Mutations at the interface between a nanobody and a four-helix bundle protein

The target is a four-helix bundle protein from unclassified Candidatus Saccharibacteria, possibly one domain of a longer chain: MNISQIKAQKLEDRMMVFAVSCIDLARNTSKTAENKVILNQLVRAASSVGANYTEANNAISKLDFRNKLYIAKKEAEESRYWLRLLGMSNPEVETAELVNESTELLLILQKSVSTLKNGN

The starting binder is a nanobody (VHH): QVQLVESGGGSVQAGGSLRLSCAASGSDIRILLMGWYRQAPGKQRELVAAITSSGSTQYADFVKGRFTISRDNAKNTVYLQMNSLKPEDTAVYYCKARVTRESNPDYLYSYWGQGTQVTVSS

The predicted pose of the binder on its target:
Amino acid sequence: MNISQIKAQKLEDRMMVFAVSCIDLARNTSKTAENKVILNQLVRAASSVGANYTEANNAISKLDFRNKLYIAKKEAEESRYWLRLLGMSNPEVETAELVNESTELLLILQKSVSTLKNGN
Amino acid sequence: QVQLVESGGGSVQAGGSLRLSCAASGSDIRILLMGWYRQAPGKQRELVAAITSSGSTQYADFVKGRFTISRDNAKNTVYLQMNSLKPEDTAVYYCKARVTRESNPDYLYSYWGQGTQVTVSS
């Protein structure tokens, strides 16, 4: 693998760890009716970040790559929202590390999108 | 740097009362949530009560109306009024703050105090 492919694989692995961490958080959170809704949405969004980023890295065109990257970015934003909601409604659930990781992933993806807009 | 300083702990007989205070200090902070947790020897730390910046409160089931959390936004201080204390309330009580920073509002931070001992004798 070249340096670009190694960086992409490292980011895919980081996104996998993020998704697994959100799943682990969901397993350890009480299953009230409202929490079931929040946790279902969190797990869907968190798992979609890496899924769409992986698809972007296997895109057949620049447009396809950009579109999948935008979706991955959107899913990172959504993951962050559900994590924040969970932490505010469940004081005993520690969410700060995952909120911050979703913020980091969002910024990475935002930077990649900006690079594409500049035609580079 | 954010610091949380607890005070008001001590020893009291069963049925007595104590009032805990936690003052948060630091520049560039916006407090979203503050709360009290407790840890008895050999047990895991557990939520006692929490209050949001808007005043919404949550209490653990074991509190059963005996404790009241309140806040003074101007002083970034929360209080835990503990009434009808029982020997099983004996623990180290920790303050926790969940904050964001105005310079970096997309990130979330949690800070803990050093703890204050509460001892309830029968």
């Amino acid at each position: 693998m070249n340096i670009s492919q190694i960086k992409a694989q490292k980011l895919e692995d980081r996104m996998m760890v993020f998704a697994v961490s959100c799943i682990d958080l969901a397993r350890n959170t009480s299953k009230t009716a409202e929490n079931k809704v929040i946790l279902n949405q969190l797990v869907r969004a968190a798992s979609s970040v890496g899924a769409n980023y992986t698809e972007a890295n296997n895109a057949i065109s620049k447009l396809d790559f950009r579109n999948k990257l935008y979706i991955a970015k959107k899913e990172a934003e959504e993951s962050r929202y559900w994590l924040r909601l969970l932490g505010m409604s469940n004081p005993e659930v520690e969410t700060a590390e995952l909120v911050n990781e979703s913020t980091e992933l969002l910024l990475i993806l935002q930077k990649s999108v900006s690079t594409l807009k500049n035609g580079n | 740097q954010v610091q949380l300083v607890e005070s008001g702990g001590g020893s009291v007989q069963a049925g007595g009362s104590l009032r805990l205070s936690c003052a948060a200090s630091g520049s560039d902070i916006r407090i979203l949530l503050m709360g009290w947790y407790r840890q008895a020897p050999g047990k895991q730390r557990e939520l006692v009560a929490a209050i949001t910046s808007s005043g919404s409160t949550q209490y653990a089931d074991f509190v059963k109306g005996r404790f009241t959390i309140s806040r003074d936004n101007a002083k970034n201080t929360v209080y835990l009024q503990m009434n009808s204390l029982k020997p099983e309330d004996t623990a180290v009580y920790y303050c926790k703050a969940r904050v964001t920073r105005e310079s970096n509002p997309d990130y979330l931070y949690s800070y803990w105090g050093q703890g204050t001992q509460v001892t309830v004798s029968s």

The site on the target comprises a helical stretch from R80 to S89, a loop from N90 to T95, and a following helix that presents A96, V99, N100, T103, E104 and L107. The binder's CDR3 runs along this second helix, while CDR1, CDR2 and nearby framework residues meet target M88 and the loop. Numbering is sequential along each chain and follows no antibody scheme.

All structures and outcomes here are computed, not measured, and remain unverified predictions. Every mutation is in the binder, and each variant is built on and compared with the baseline, the best design up to that point.

The R98->L + L108->E change leaves the predicted affinity about the same. The binding arrangement, however, is different. In the baseline, binder R98 hydrogen-bonds to the backbone of target G87, P91 and V93, while L108 rests against target A96 and V99 and bonds to N100 through its backbone. In the new pose, L98 lies against target I108, and E108 forms a backbone hydrogen bond with target Q9 and a salt bridge with R14. Leucine cannot supply arginine's side-chain hydrogen bonds, which may explain the move. Neither mutation is kept.

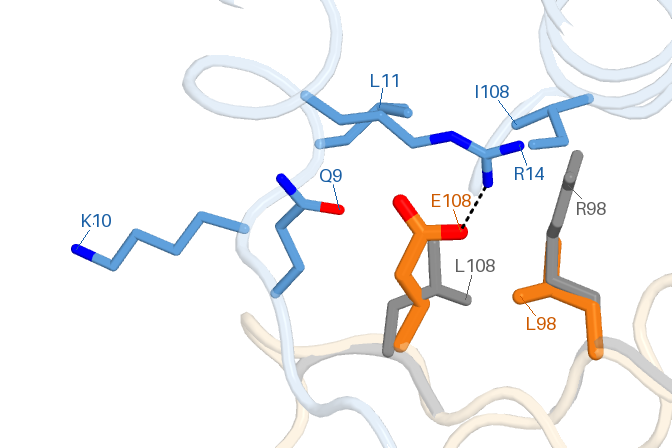
R98->L + L108->E near target Q9, R14 and I108, with the old binder laid onto the new pose, old side chains in gray, new ones in orange and target residues in blue. These views use one predicted model apiece and draw its polar contacts as dashes; a bond that most other predictions lack is treated as absent in the text.

Given K96->N + Y107->K, the model expects greatly diminished binding. Binder K96 forms a salt bridge with target E94, and Y107 lies across target N100, T103 and E104, hydrogen-bonding to E104. The variant cannot be placed reliably on the target. Losing either the positive charge or the aromatic ring could be responsible, and the baseline stands.

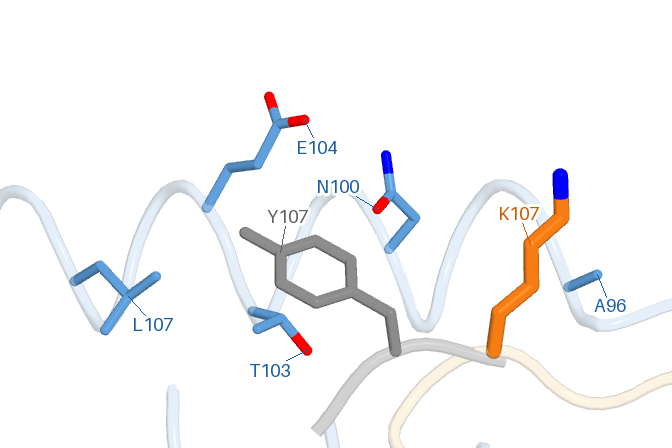
Y107->K with target N100, T103, E104 and L107.

Calculations indicate that Q58->N + Y107->M disfavors complex formation. Binder N58 still contacts target P91, as Q58 does. M107 covers target N100 and T103 but loses the contact and hydrogen bond with E104, and neighboring binder D106 loses its backbone bond to target R80. Methionine seems to replace only part of what tyrosine provides, although an effect of N58 cannot be excluded. The pair is dropped.

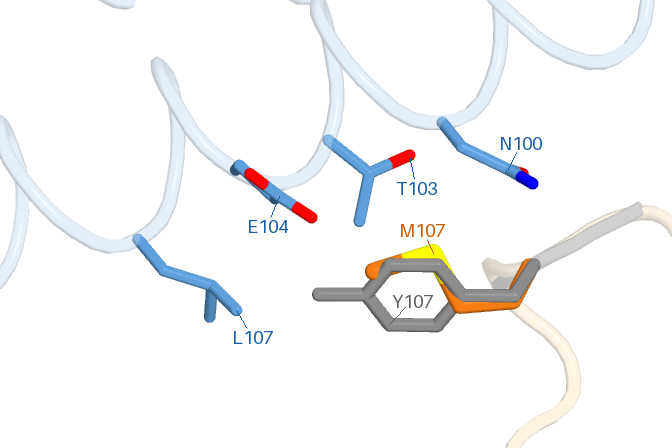
Y107->M with target N100, T103, E104 and L107.

The L32->R variant is predicted to bind far more weakly than the baseline. Binder L32, in CDR1, makes a hydrophobic contact with target M88, and with arginine there the model finds no dependable arrangement. A long, charged side chain probably suits this nonpolar spot poorly, particularly with target R84 nearby. Leucine stays.

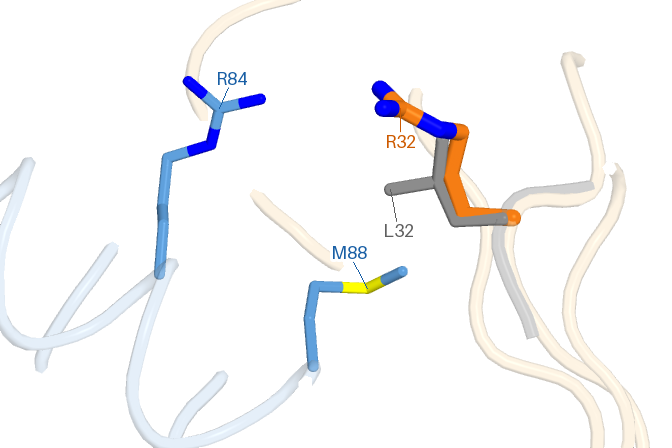
L32->R with target R84 and M88, the variant laid onto the earlier design's pose.

When L32->G + L108->V is modeled, the complex is destabilized. Glycine has no side chain to offer target M88 and makes no lasting contact. Binder V108 keeps the contact with target A96 and the backbone bond to N100, but no longer reaches V99. Both mutations remove nonpolar surface from the interface, so either may contribute, and both are discarded.

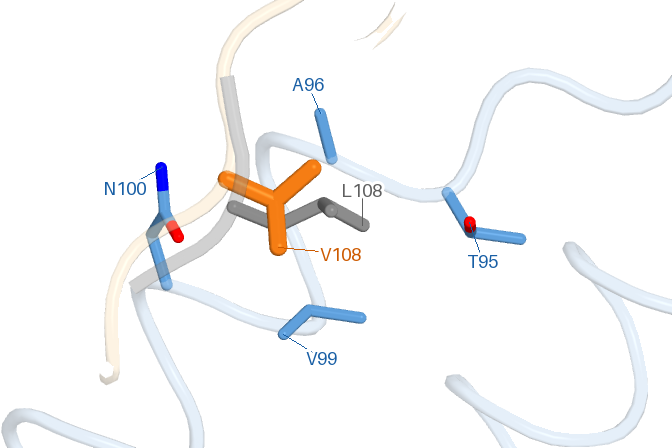
L108->V with target T95, A96, V99 and N100.

Y107->T likely makes the nanobody a much looser binder. No reliable complex emerges, and because the mutation is made alone, the loss traces to position 107. Threonine retains a hydroxyl, but is presumably too short to carry it to target E104 or to cover N100 and T103 as the ring does. The baseline is unchanged.

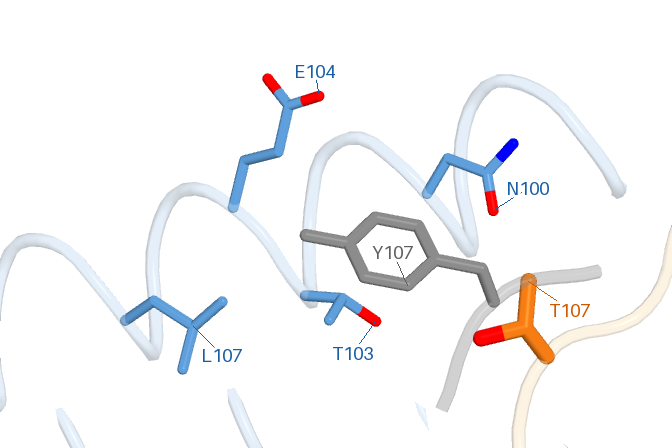
Y107->T with target N100, T103, E104 and L107.

Within the binder, the D106->L change increases the predicted affinity for the target. D106 forms a salt bridge with target R80 and backbone hydrogen bonds to R80 and T103. Leucine gives up the salt bridge, preserves the backbone bonds and adds side-chain packing against T103. Surface salt bridges often contribute little because both charges must shed water, so the nonpolar contact may be worth more here. This variant becomes the baseline.

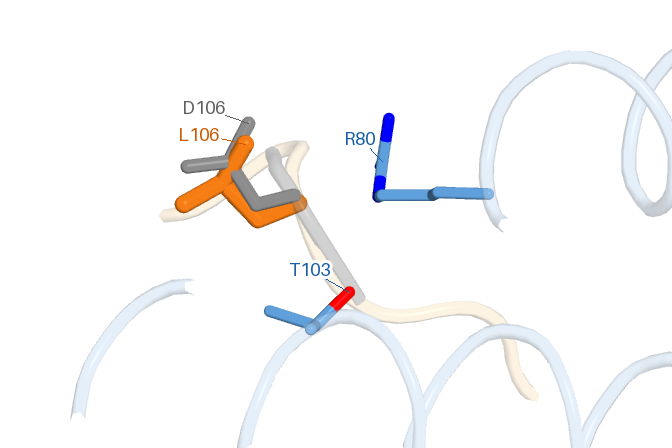
D106->L with target R80 and T103.

With L106->R + Y107->V, binding is expected to fall sharply. The model cannot settle on a complex. Arginine replaces the leucine lying against target T103 and would bring a positive charge near target R80, while valine removes the ring and its hydrogen bond to E104. Since shortening residue 107 is already damaging by itself, the result says little about arginine at 106. Neither is retained.

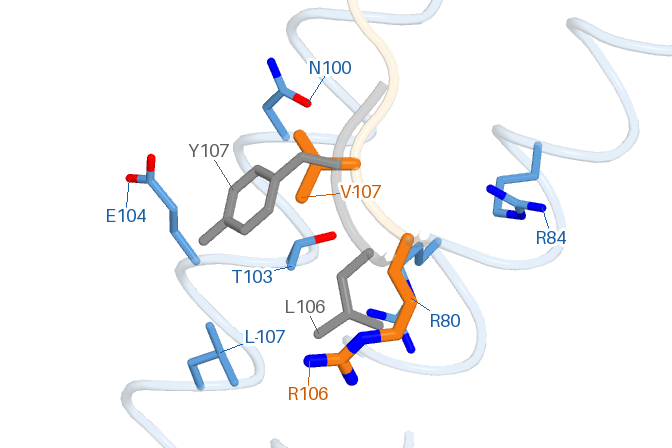
L106->R + Y107->V with target R80, R84, N100, T103, E104 and L107.

By calculation, S110->K strongly disfavors complex formation. Binder S110, which hydrogen-bonds to target E94 in the starting design, only grazes E94 and A96 in the current baseline. Lysine might seem a natural partner for the glutamate, yet the variant has no well-defined placement. The long side chain may not fit, or may crowd binder K96, which already pairs with E94. The mutation is rejected.

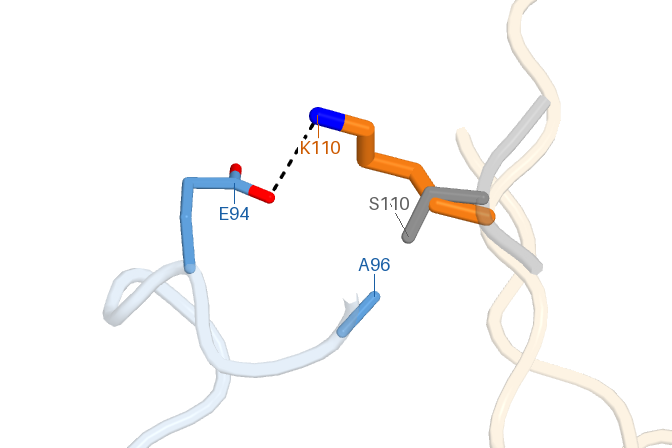
S110->K with target E94 and A96.

The L32->V variant will presumably bind on par with the baseline. Valine maintains the contact that leucine makes with target M88. Taken with the arginine and glycine variants, this suggests that position 32 needs a modest hydrophobic side chain, with some latitude in shape. With no clear gain, L32 remains.

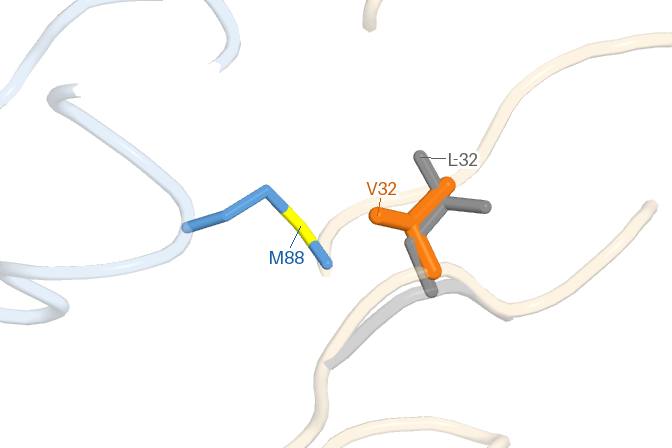
L32->V with target M88.

Modeling A50->T gives a greatly destabilized complex. Binder A50, in CDR2, sits against the ring of target P91, and the threonine variant cannot be positioned with any certainty. The likely reason is that the proline approaches too closely to leave room for a branched, partly polar side chain. Alanine is kept.

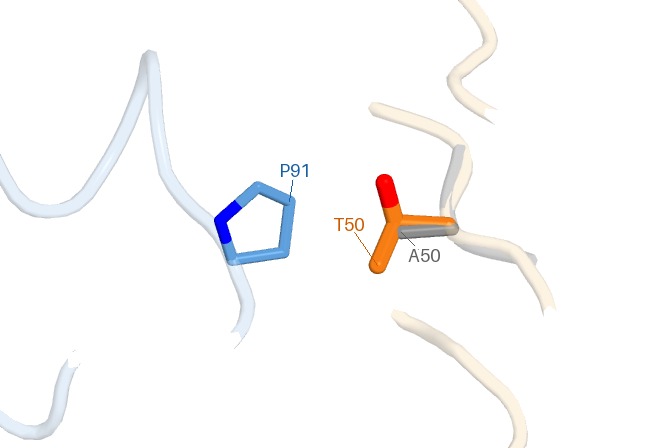
A50->T with target P91, the variant laid onto the earlier design's pose.

Y107->I likely yields a far looser binder than the baseline. Tyrosine's contacts with target N100, T103 and E104 again give way to an uncertain complex, so hydrophobicity alone appears insufficient. Like threonine and valine, isoleucine branches close to the backbone and has limited reach, which may be why only the longer, uncharged methionine preserves the pose among the replacements. Y107 stays in place.

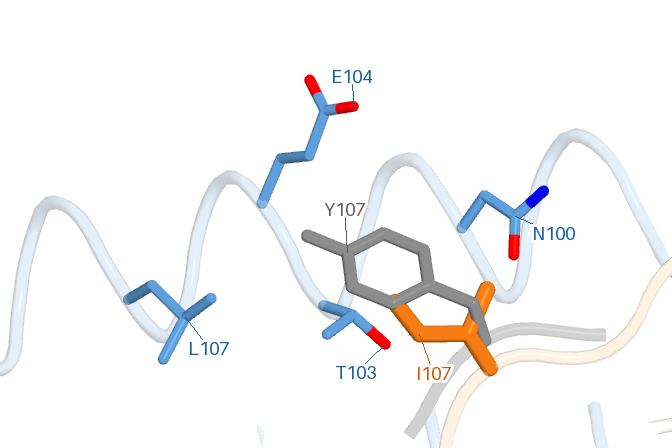
Y107->I with target N100, T103, E104 and L107.

The S110->V change raises the binder's computed affinity. Valine, like serine, only brushes target E94 and A96, so the contacts do not explain the gain. One possibility is that valine, which favors extended backbone conformations, steadies the strand leaving CDR3. The baseline now carries D106->L + S110->V.

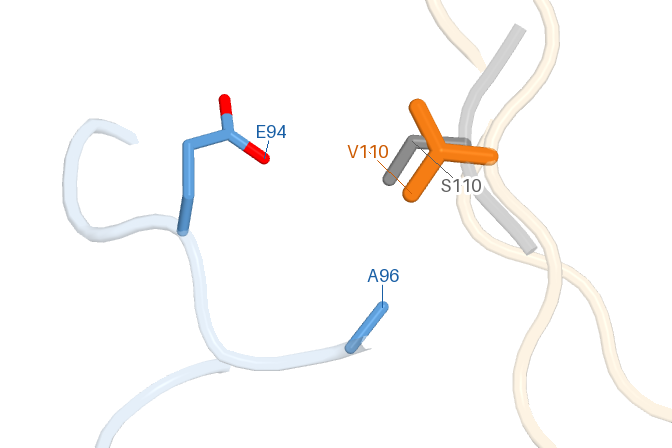
S110->V with target E94 and A96.

Given Q58->R + L108->E, the model expects improved binding. In this baseline, binder Q58 contacts target P91 and hydrogen-bonds to the backbone of S89. Arginine does the same and adds a salt bridge with target E92. E108 preserves leucine's contacts with target A96 and V99 and the backbone bond to N100, and gains a salt bridge with target R84. Binder L33 and L47 lose their packing against P91.

Both new side chains appear to add a complementary charge without giving up their existing contacts, though their shares of the gain cannot be separated. E108 occupies the original site here, which suggests that its earlier relocation depended on the loss of binder R98. Both mutations enter the baseline.

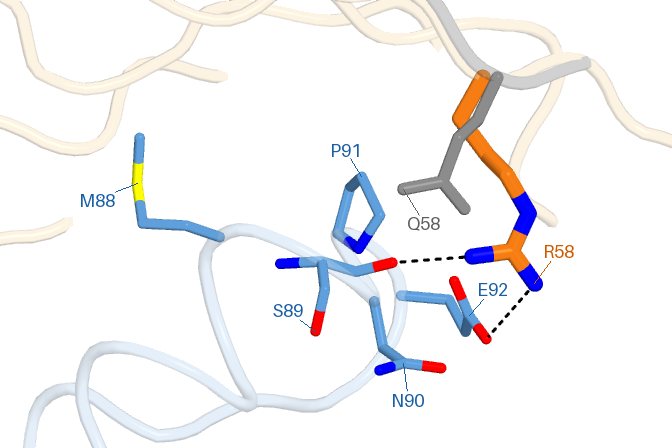
Q58->R with target M88, S89, P91 and E92.

Calculations indicate that L33->T + V110->S strongly disfavors the complex. Binder L33 lies only marginally against target G87, M88 and P91, whereas T33 makes firmer contact with P91. Binder T52, however, shifts from M88 to P91, and binder Y37 loses its hydrogen bond to the P91 backbone. S110 remains at the fringe of target E94 and A96. Undoing the favorable valine probably accounts for some of the loss and the rearrangement around P91 may add to it, so neither mutation is kept.

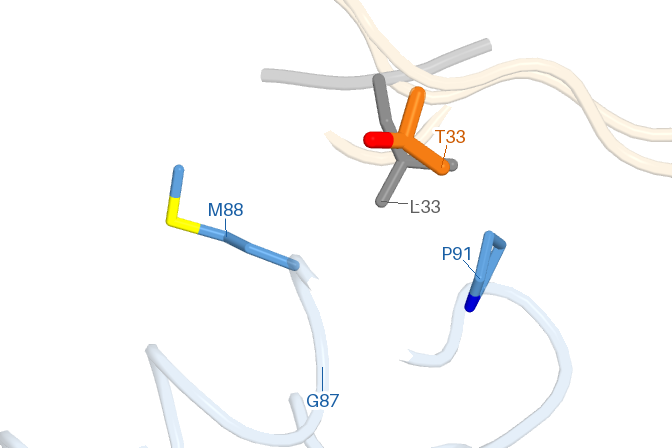
L33->T with target G87, M88 and P91.

The best design overall carries Q58->R + D106->L + L108->E + S110->V. It is predicted to bind far better than the starting nanobody, and its interface is modeled with confidence: QVQLVESGGGSVQAGGSLRLSCAASGSDIRILLMGWYRQAPGKQRELVAAITSSGSTRYADFVKGRFTISRDNAKNTVYLQMNSLKPEDTAVYYCKARVTRESNPLYEYVYWGQGTQVTVSS

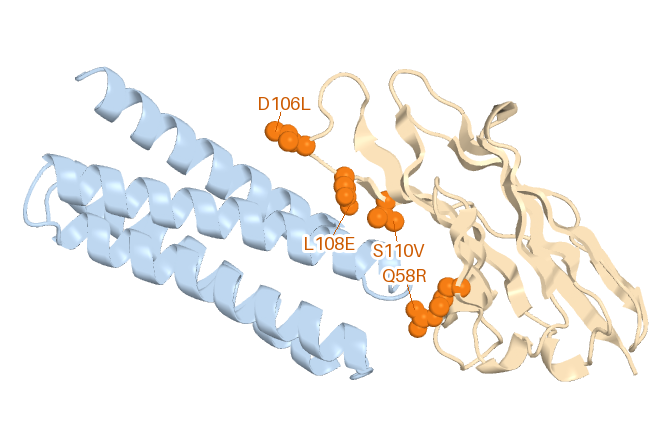
The whole final complex, with the target in pale blue, the binder in pale orange and the side chains that differ from the start as orange spheres.

On the target's helices, the predictions favor tyrosine at binder position 107, spanning N100, T103 and E104, and leucine over aspartate at 106, against T103. Around the loop, they favor a small alanine at binder 50 beside target P91, and leucine or valine at 32 near M88. The best design also preserves hydrogen bonds from binder Y37, K96 and R98 to the target backbone in and just before this loop, along with the K96 salt bridge to E94, although none of these residues is tested alone. Binder R58 and E108 are favored as a pair, meeting target E92 and R84 respectively, and valine is preferred at 110.

The predictions argue against short, branched replacements for binder Y107, added bulk at 50, and arginine at 32 or lysine at 110. An opposite charge nearby is not sufficient reason to introduce a charged residue: in these models, the favorable new salt bridges come from side chains that also keep the packing and hydrogen bonds already in place.